Mutating a nanobody against a GYD domain-containing protein

The target was a GYD domain-containing protein from Nitrososphaerota: MIFISMIKFKKKTKDVVESGKEIMKNPPSGIKIVGTYWTLGKFDAVWIYEAPSEKDAMKLSVMASEVMRFQTMTAVSRDDVMKLLDY

The starting nanobody, numbered sequentially along its chain like the target, was: QVQLVESGGGLVQAGGSLRLSCAASGYTSSIKAMGWFRQAPGKEREGVAAMGLVADNILYADSVKGRFTISRDKGKNTVYLQMDSLKPEDTATYYCAAASGFFRESSYKHWGQGTQVTVSS

Here is the predicted structure of the unmutated complex.
Amino acid sequence: MIFISMIKFKKKTKDVVESGKEIMKNPPSGIKIVGTYWTLGKFDAVWIYEAPSEKDAMKLSVMASEVMRFQTMTAVSRDDVMKLLDY
Amino acid sequence: QVQLVESGGGLVQAGGSLRLSCAASGYTSSIKAMGWFRQAPGKEREGVAAMGLVADNILYADSVKGRFTISRDKGKNTVYLQMDSLKPEDTATYYCAAASGFFRESSYKHWGQGTQVTVSS
């Protein structure tokens, strides 16, 4: 399953960078990081990742909770939606 | 307050095994990672093994990979370090430590008193 998290930072830039490095090197069990972006505007970052379930996806937000606040949504690829709509 | 109590240290012959235990008690709701560190006389303290209690990820020092295994009792705040194929260079004081989610040493805010492991040749 695909998950997209909009992130607000709770700590200084240095702590956020070091925490992000640790996650990238040793992510929670069952999570595959697809992409990470620092963003302009209301949120500070967007993380895109795969997990087998919502429970597995939640491991990431729990691990990072003192440094980052997550707002997470599930997603389906454009290709899969096109198949569903018979295009 | 969080209290960490190590047990299981001792004297063992090279090639032998020991199992360390660490029980966490008190206000443990903020603990999301636990790990083991060691310090030999005249050396800096080093990380040995760590695990995420929610994240279920694990990290080992290169010097112990394949010989040591970190584990826990599900539903309890107890972690174990199974130490197999012990070598004299594993001789050290072993410390249990707890952190809020990350394995880097600066994240560990709670430390045990330590337990001695001595490996004779």

All structures and binding effects here were predicted by a model, and none should be taken as an experimental result.

The first design made the mutation F103L in CDR3. The nanobody's Phe103 had been hydrogen bonding to the target's Glu22 through its backbone. With F103L, the nanobody ended up with better predicted binding, and this became the template, the best design so far on which further mutations were made. Leu103 kept the same hydrogen bond and added no contact, so the interface offered no clear explanation. Leucine may simply have fitted the loop more comfortably than an aromatic ring.

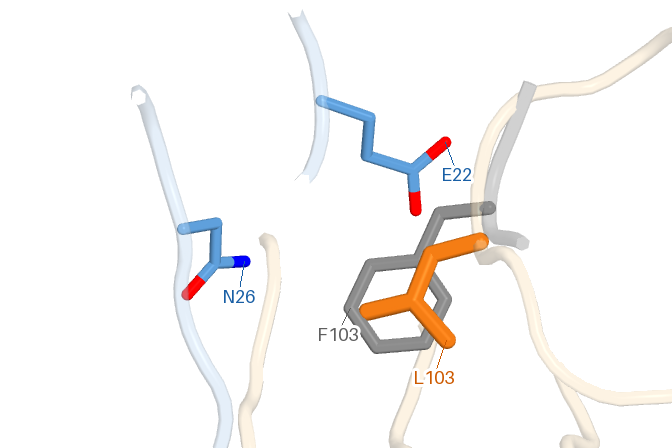
F103L near the target's Glu22 and Asn26, with the old side chain in gray, the new one in orange and target residues in blue. These views use one predicted model apiece and draw its polar contacts as dashes; the text follows the consensus of the predictions, so the two can differ.

Next came N57E in CDR2 together with L103A. Asn57 had rested against the target's loop residue Asn26 and hydrogen bonded to its backbone, while Leu103 had held the backbone bond to Glu22. The predicted change in binding was a large decrease, and the template stayed. The model could not place this variant reliably. Glutamate lacks the amide donor of asparagine, and alanine removes most of leucine's bulk, so either mutation could have been responsible.

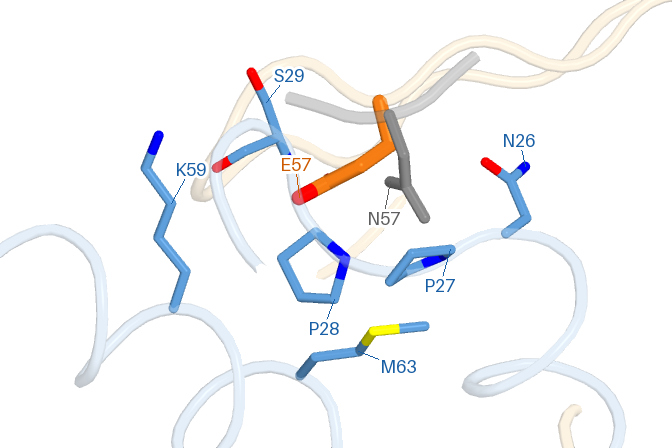
N57E, laid onto the template's pose, near the target's Asn26 to Ser29, Lys59 and Met63.

The mutation I58V shortened a CDR2 residue whose backbone had hydrogen bonded to the target's Asn26. Carrying it, the nanobody was predicted to bind far worse than the template, and it was dropped. No trustworthy complex emerged. A backbone bond does not explain such sensitivity to one methyl group, though the side chain might have helped support the nanobody's own structure.

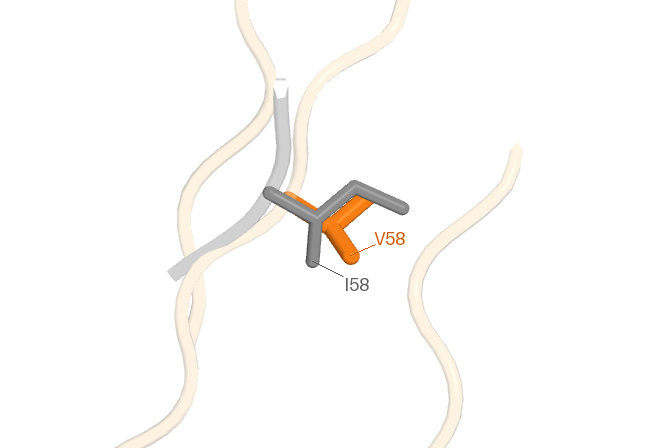
I58V, laid onto the template's pose, with no target residue close enough to be drawn.

At the same position, I58Y put an aromatic ring in place of isoleucine, whose contact had been that backbone bond to Asn26. Here the upshot was better predicted binding, and the variant became the template, now holding F103L and I58Y. Tyr58 kept the bond, and its ring made no contact with the target. Any benefit was probably indirect, perhaps from a larger side chain steadying CDR2.

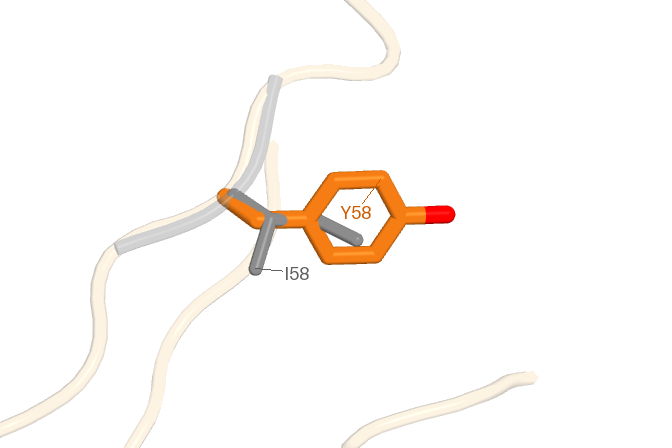
I58Y, with no target residue close enough to be drawn.

Over in CDR1, K32I replaced a lysine that had packed against Val62 on a target helix. It left the nanobody a much weaker binder in the prediction and was not kept. Ile32 still touched Val62, but in CDR3, Ser100 no longer packed against the target's Glu66, nor Arg104 against Glu22. Those losses suggested that the branched side chain had disturbed the neighboring loop. A more hydrophobic residue beside a hydrophobic patch is no automatic gain.

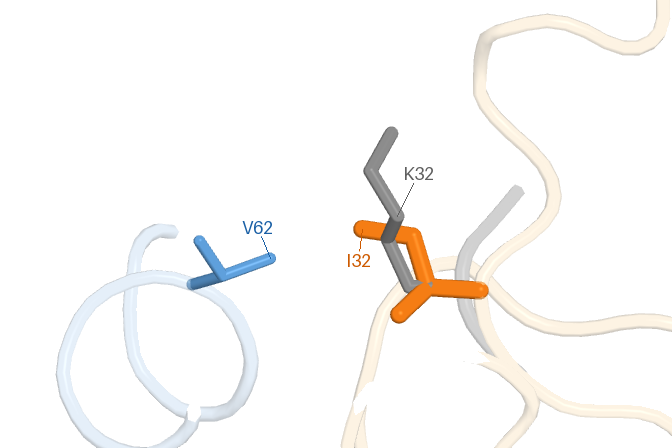
K32I beside the target's Val62.

The next design tried R104S in CDR3. Arg104 had lain against the target's Glu18, Ser19 and Glu22, hydrogen bonding to Ser19 and engaging Glu22 through both a backbone hydrogen bond and a salt bridge. With serine there, predicted binding ended up far worse, so the template kept arginine. The variant had no dependable docking position. Serine is short and neutral, and it probably lacked both the reach and the charge suited to this acidic helix face.

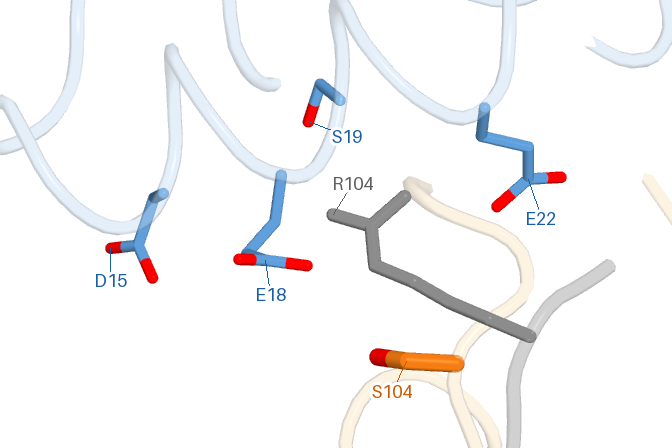
R104S, laid onto the template's pose, near the target's Asp15, Glu18, Ser19 and Glu22.

Y58H and S100A were then made together. Tyr58 had supplied the backbone bond to the target's Asn26, and Ser100 in CDR3 had both touched and hydrogen bonded to Glu66. Predicted binding showed essentially no change, and the template was retained. His58 preserved the backbone bond, while Ala100 still touched Glu66 but lost the hydrogen bond. This suggested that the serine hydroxyl was dispensable and that another ring could serve at 58, although opposing effects might have cancelled.

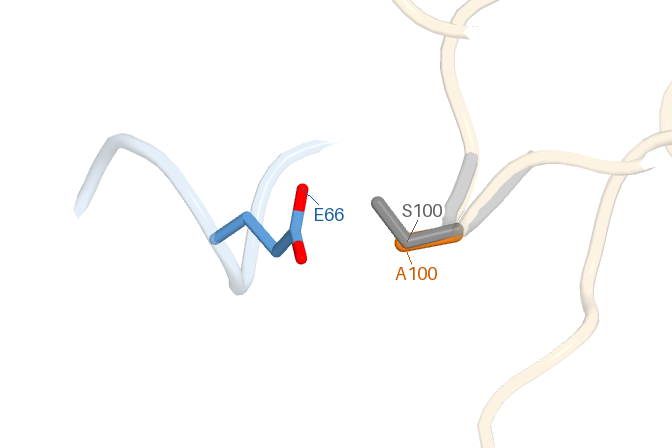
S100A beside the target's Glu66.

The mutation L103D introduced a negative charge where leucine had made its backbone bond to the target's Glu22. Carrying aspartate, the nanobody was expected to bind far worse than the template, which kept leucine. The model found no convincing arrangement for the pair. Repulsion from Glu22 was a plausible cause, as was the loss of a sizeable hydrophobic side chain from the loop.

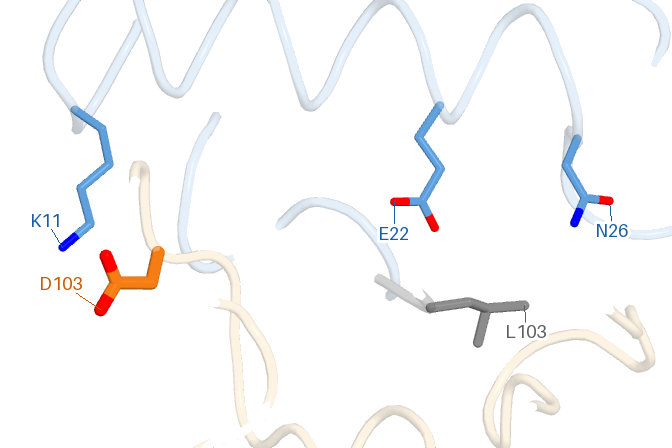
L103D, laid onto the template's pose, near the target's Lys11, Glu22 and Asn26.

G101L added a side chain to a CDR3 glycine that had only grazed the target's Met63. What came out was a far lower predicted affinity, and the mutation was discarded. The binding mode became uncertain. There may have been no room for leucine so close to the target, or the loop may have needed backbone angles that glycine adopts more easily than other residues.

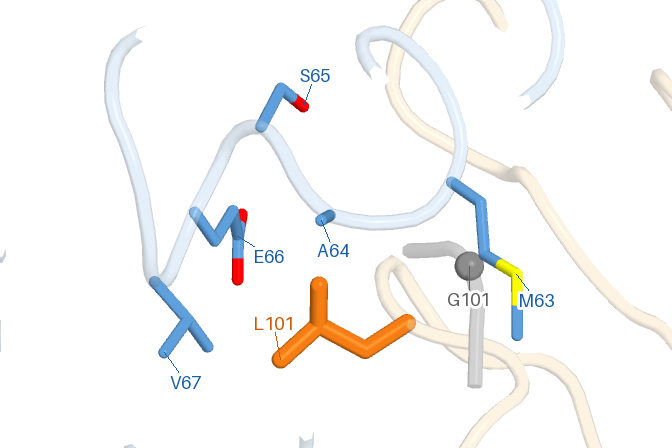
G101L, laid onto the template's pose, near the target's Met63 to Val67.

Another design combined A55D in CDR2 with R104L. Ala55 had nestled against the target's Pro28 and Met63 while hydrogen bonding through its backbone to Ser29, and Arg104 had gripped Glu18, Ser19 and Glu22. The pair left the nanobody a much weaker predicted binder, and neither mutation was kept. No reliable complex was obtained. Aspartate put a charge into a nonpolar spot, and leucine could not form arginine's salt bridge. Both were plausible liabilities, but their effects could not be separated.

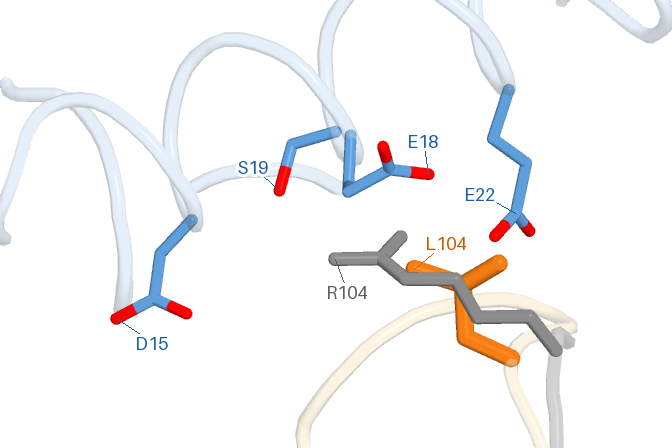
R104L, laid onto the template's pose, near the target's Asp15, Glu18, Ser19 and Glu22.

L103V swapped in a shorter hydrophobic residue at the position whose backbone had bonded to the target's Glu22. With valine, the nanobody ended up far worse in predicted binding, and leucine stayed. The model could not settle on a placement. Since valine is neutral, charge repulsion could not explain every loss at 103. A reading that fitted phenylalanine, leucine, alanine, aspartate and valine was that the loop needed a fairly long nonpolar side chain here, though the contacts did not show why.

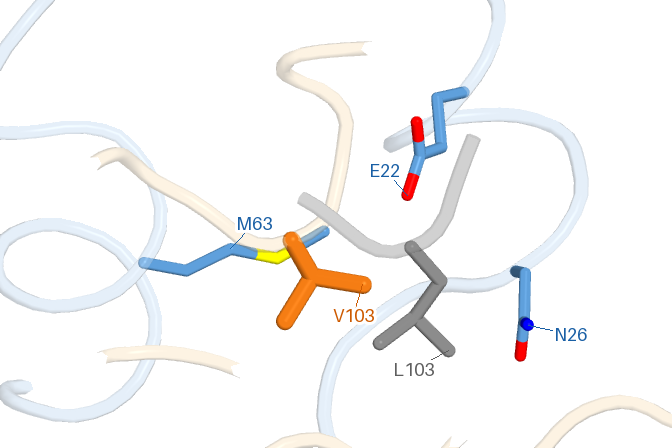
L103V, laid onto the template's pose, near the target's Glu22, Asn26 and Met63.

V54D in CDR2 was paired with F102S in CDR3. Val54 had packed against the target's Lys59 and Val62. Phe102 had sat between helices, touching Ser19, Glu22 and Ile23 on one side and Met63, Ala64 and the loop residue Val67 on the other. The computed effect on binding was a steep decrease, and the template stood. The variant lacked a credible bound structure. Both mutations traded hydrophobic packing for polar groups, and any attraction between Asp54 and Lys59 was apparently not enough to compensate.

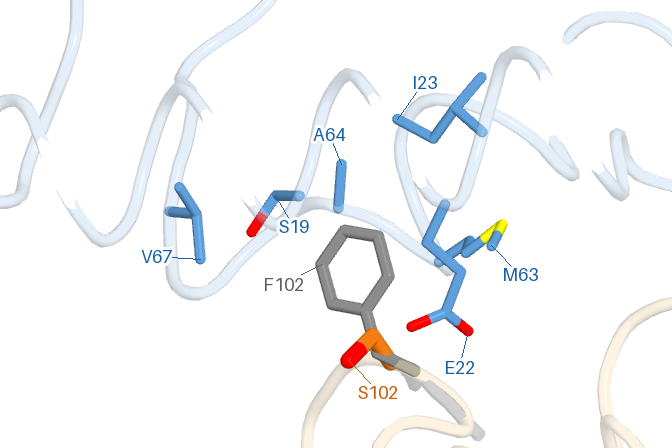
F102S, laid onto the template's pose, among the target's Ser19, Glu22, Ile23, Met63, Ala64 and Val67.

F102N changed only the phenylalanine that had filled that pocket around the target's Ile23, Met63 and Val67. Carrying asparagine, the nanobody was modelled as binding far worse than the template, and the mutation was set aside. Its position on the target was unreliable. This design isolated residue 102 and pointed to the ring as an anchor, since a small polar amide would leave the largely nonpolar pocket underfilled.

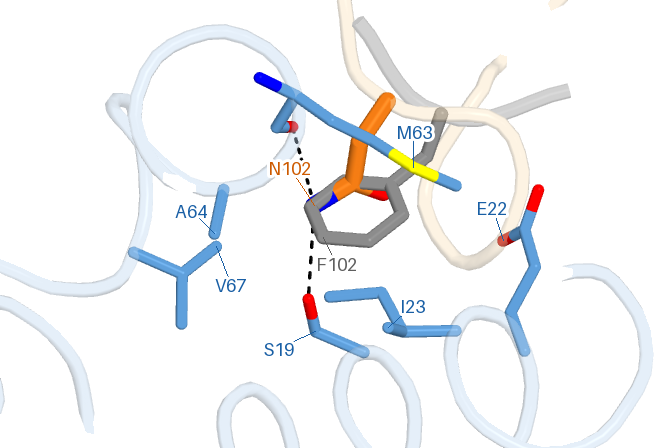
F102N among the target's Ser19, Glu22, Ile23, Met63, Ala64 and Val67.

G101L then appeared alongside F102V. Gly101 had just brushed the target's Met63, and Phe102 had occupied the adjoining pocket. The verdict on this variant was far weaker predicted binding, so the template was unchanged. Again the model gave no firm placement. Valine would fill less of the pocket than phenylalanine, but G101L had already caused a large predicted loss alone, so this said little about valine itself.

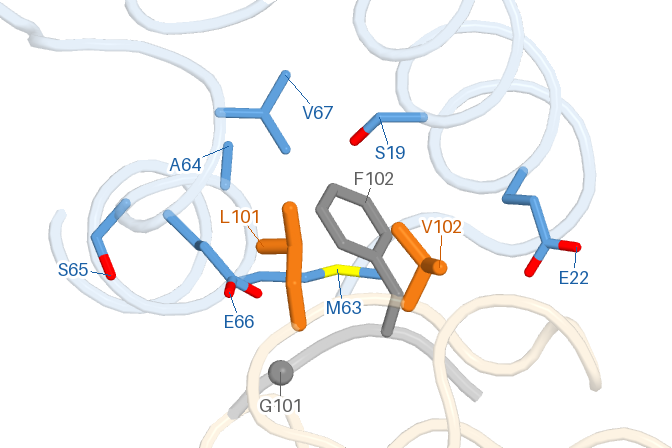
F102V and G101L near the target's Ser19, Glu22 and Met63 to Val67.

The next design joined D56E in CDR2 with S100G. Asp56 had formed a salt bridge with the target's Lys59, and Ser100 had touched and hydrogen bonded to Glu66. Together they left the nanobody a stronger predicted binder, and both joined F103L and I58Y in the template. Glu56 kept the salt bridge and added a hydrogen bond to the target's Ser29, probably thanks to its longer reach. Gly100 lost the bond to Glu66 and only lightly touched Val62, Met63 and Glu66, but it may have let CDR3 settle more easily. Neither mutation could be credited alone.

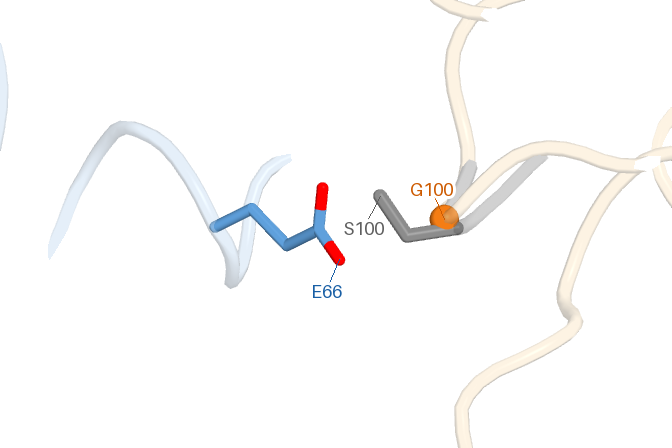
S100G beside the target's Glu66.

E56D was then combined with R104S. Glu56 had linked the target's Ser29 and Lys59, while Arg104 had held Glu18, Ser19 and Glu22. With these mutations, predicted binding ended up far worse, and the template was kept. The model produced no secure complex. R104S had been very damaging alone and aspartate at 56 had been tolerated in earlier templates, so losing the arginine was the likelier main cause.

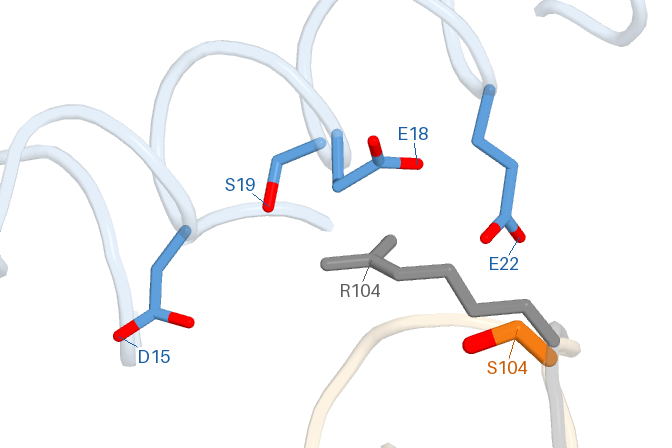
R104S, laid onto the template's pose, near the target's Asp15, Glu18, Ser19 and Glu22.

The best design overall carried D56E, I58Y, S100G and F103L. It was predicted to bind far better than the starting nanobody, with a confidently modelled interface. That interface also included a salt bridge from the unmutated CDR3 residue Lys109 to the target's Glu66, which the starting complex had lacked.

Its sequence was: QVQLVESGGGLVQAGGSLRLSCAASGYTSSIKAMGWFRQAPGKEREGVAAMGLVAENYLYADSVKGRFTISRDKGKNTVYLQMDSLKPEDTATYYCAAAGGFLRESSYKHWGQGTQVTVSS

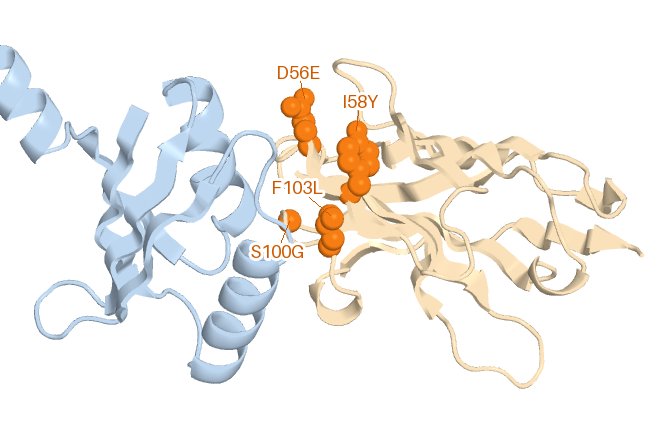
The whole final complex, with the target in pale blue, the nanobody in pale orange and the side chains that differ from the start as orange spheres.

For this target, the predictions favored a large hydrophobic anchor, Phe102, in the pocket by the target's Ile23, Met63, Ala64 and Val67, and a long positive side chain, Arg104, against its Glu18, Ser19 and Glu22. Around these, the nanobody did best with glycine at 101, leucine at 103 and a small residue at 100, with Lys32 retained against the target's Val62.

In CDR2, the predictions favored an acid at 56 facing the target's Lys59, with glutamate also reaching Ser29, and a ring at 58, whose backbone bonded to Asn26. The best design also kept nonpolar Val54 against the target's Lys59 and Val62, small Ala55 against Pro28 and Met63, and Asn57 on Asn26, though these were only ever mutated in pairs. The predictions argued against shrinking 102 or making it polar, removing the arginine at 104, adding bulk at 101, and using aspartate at 103, isoleucine at 32 or valine at 58 or 103. With less certainty, they also disfavored acids at 54, 55 and 57.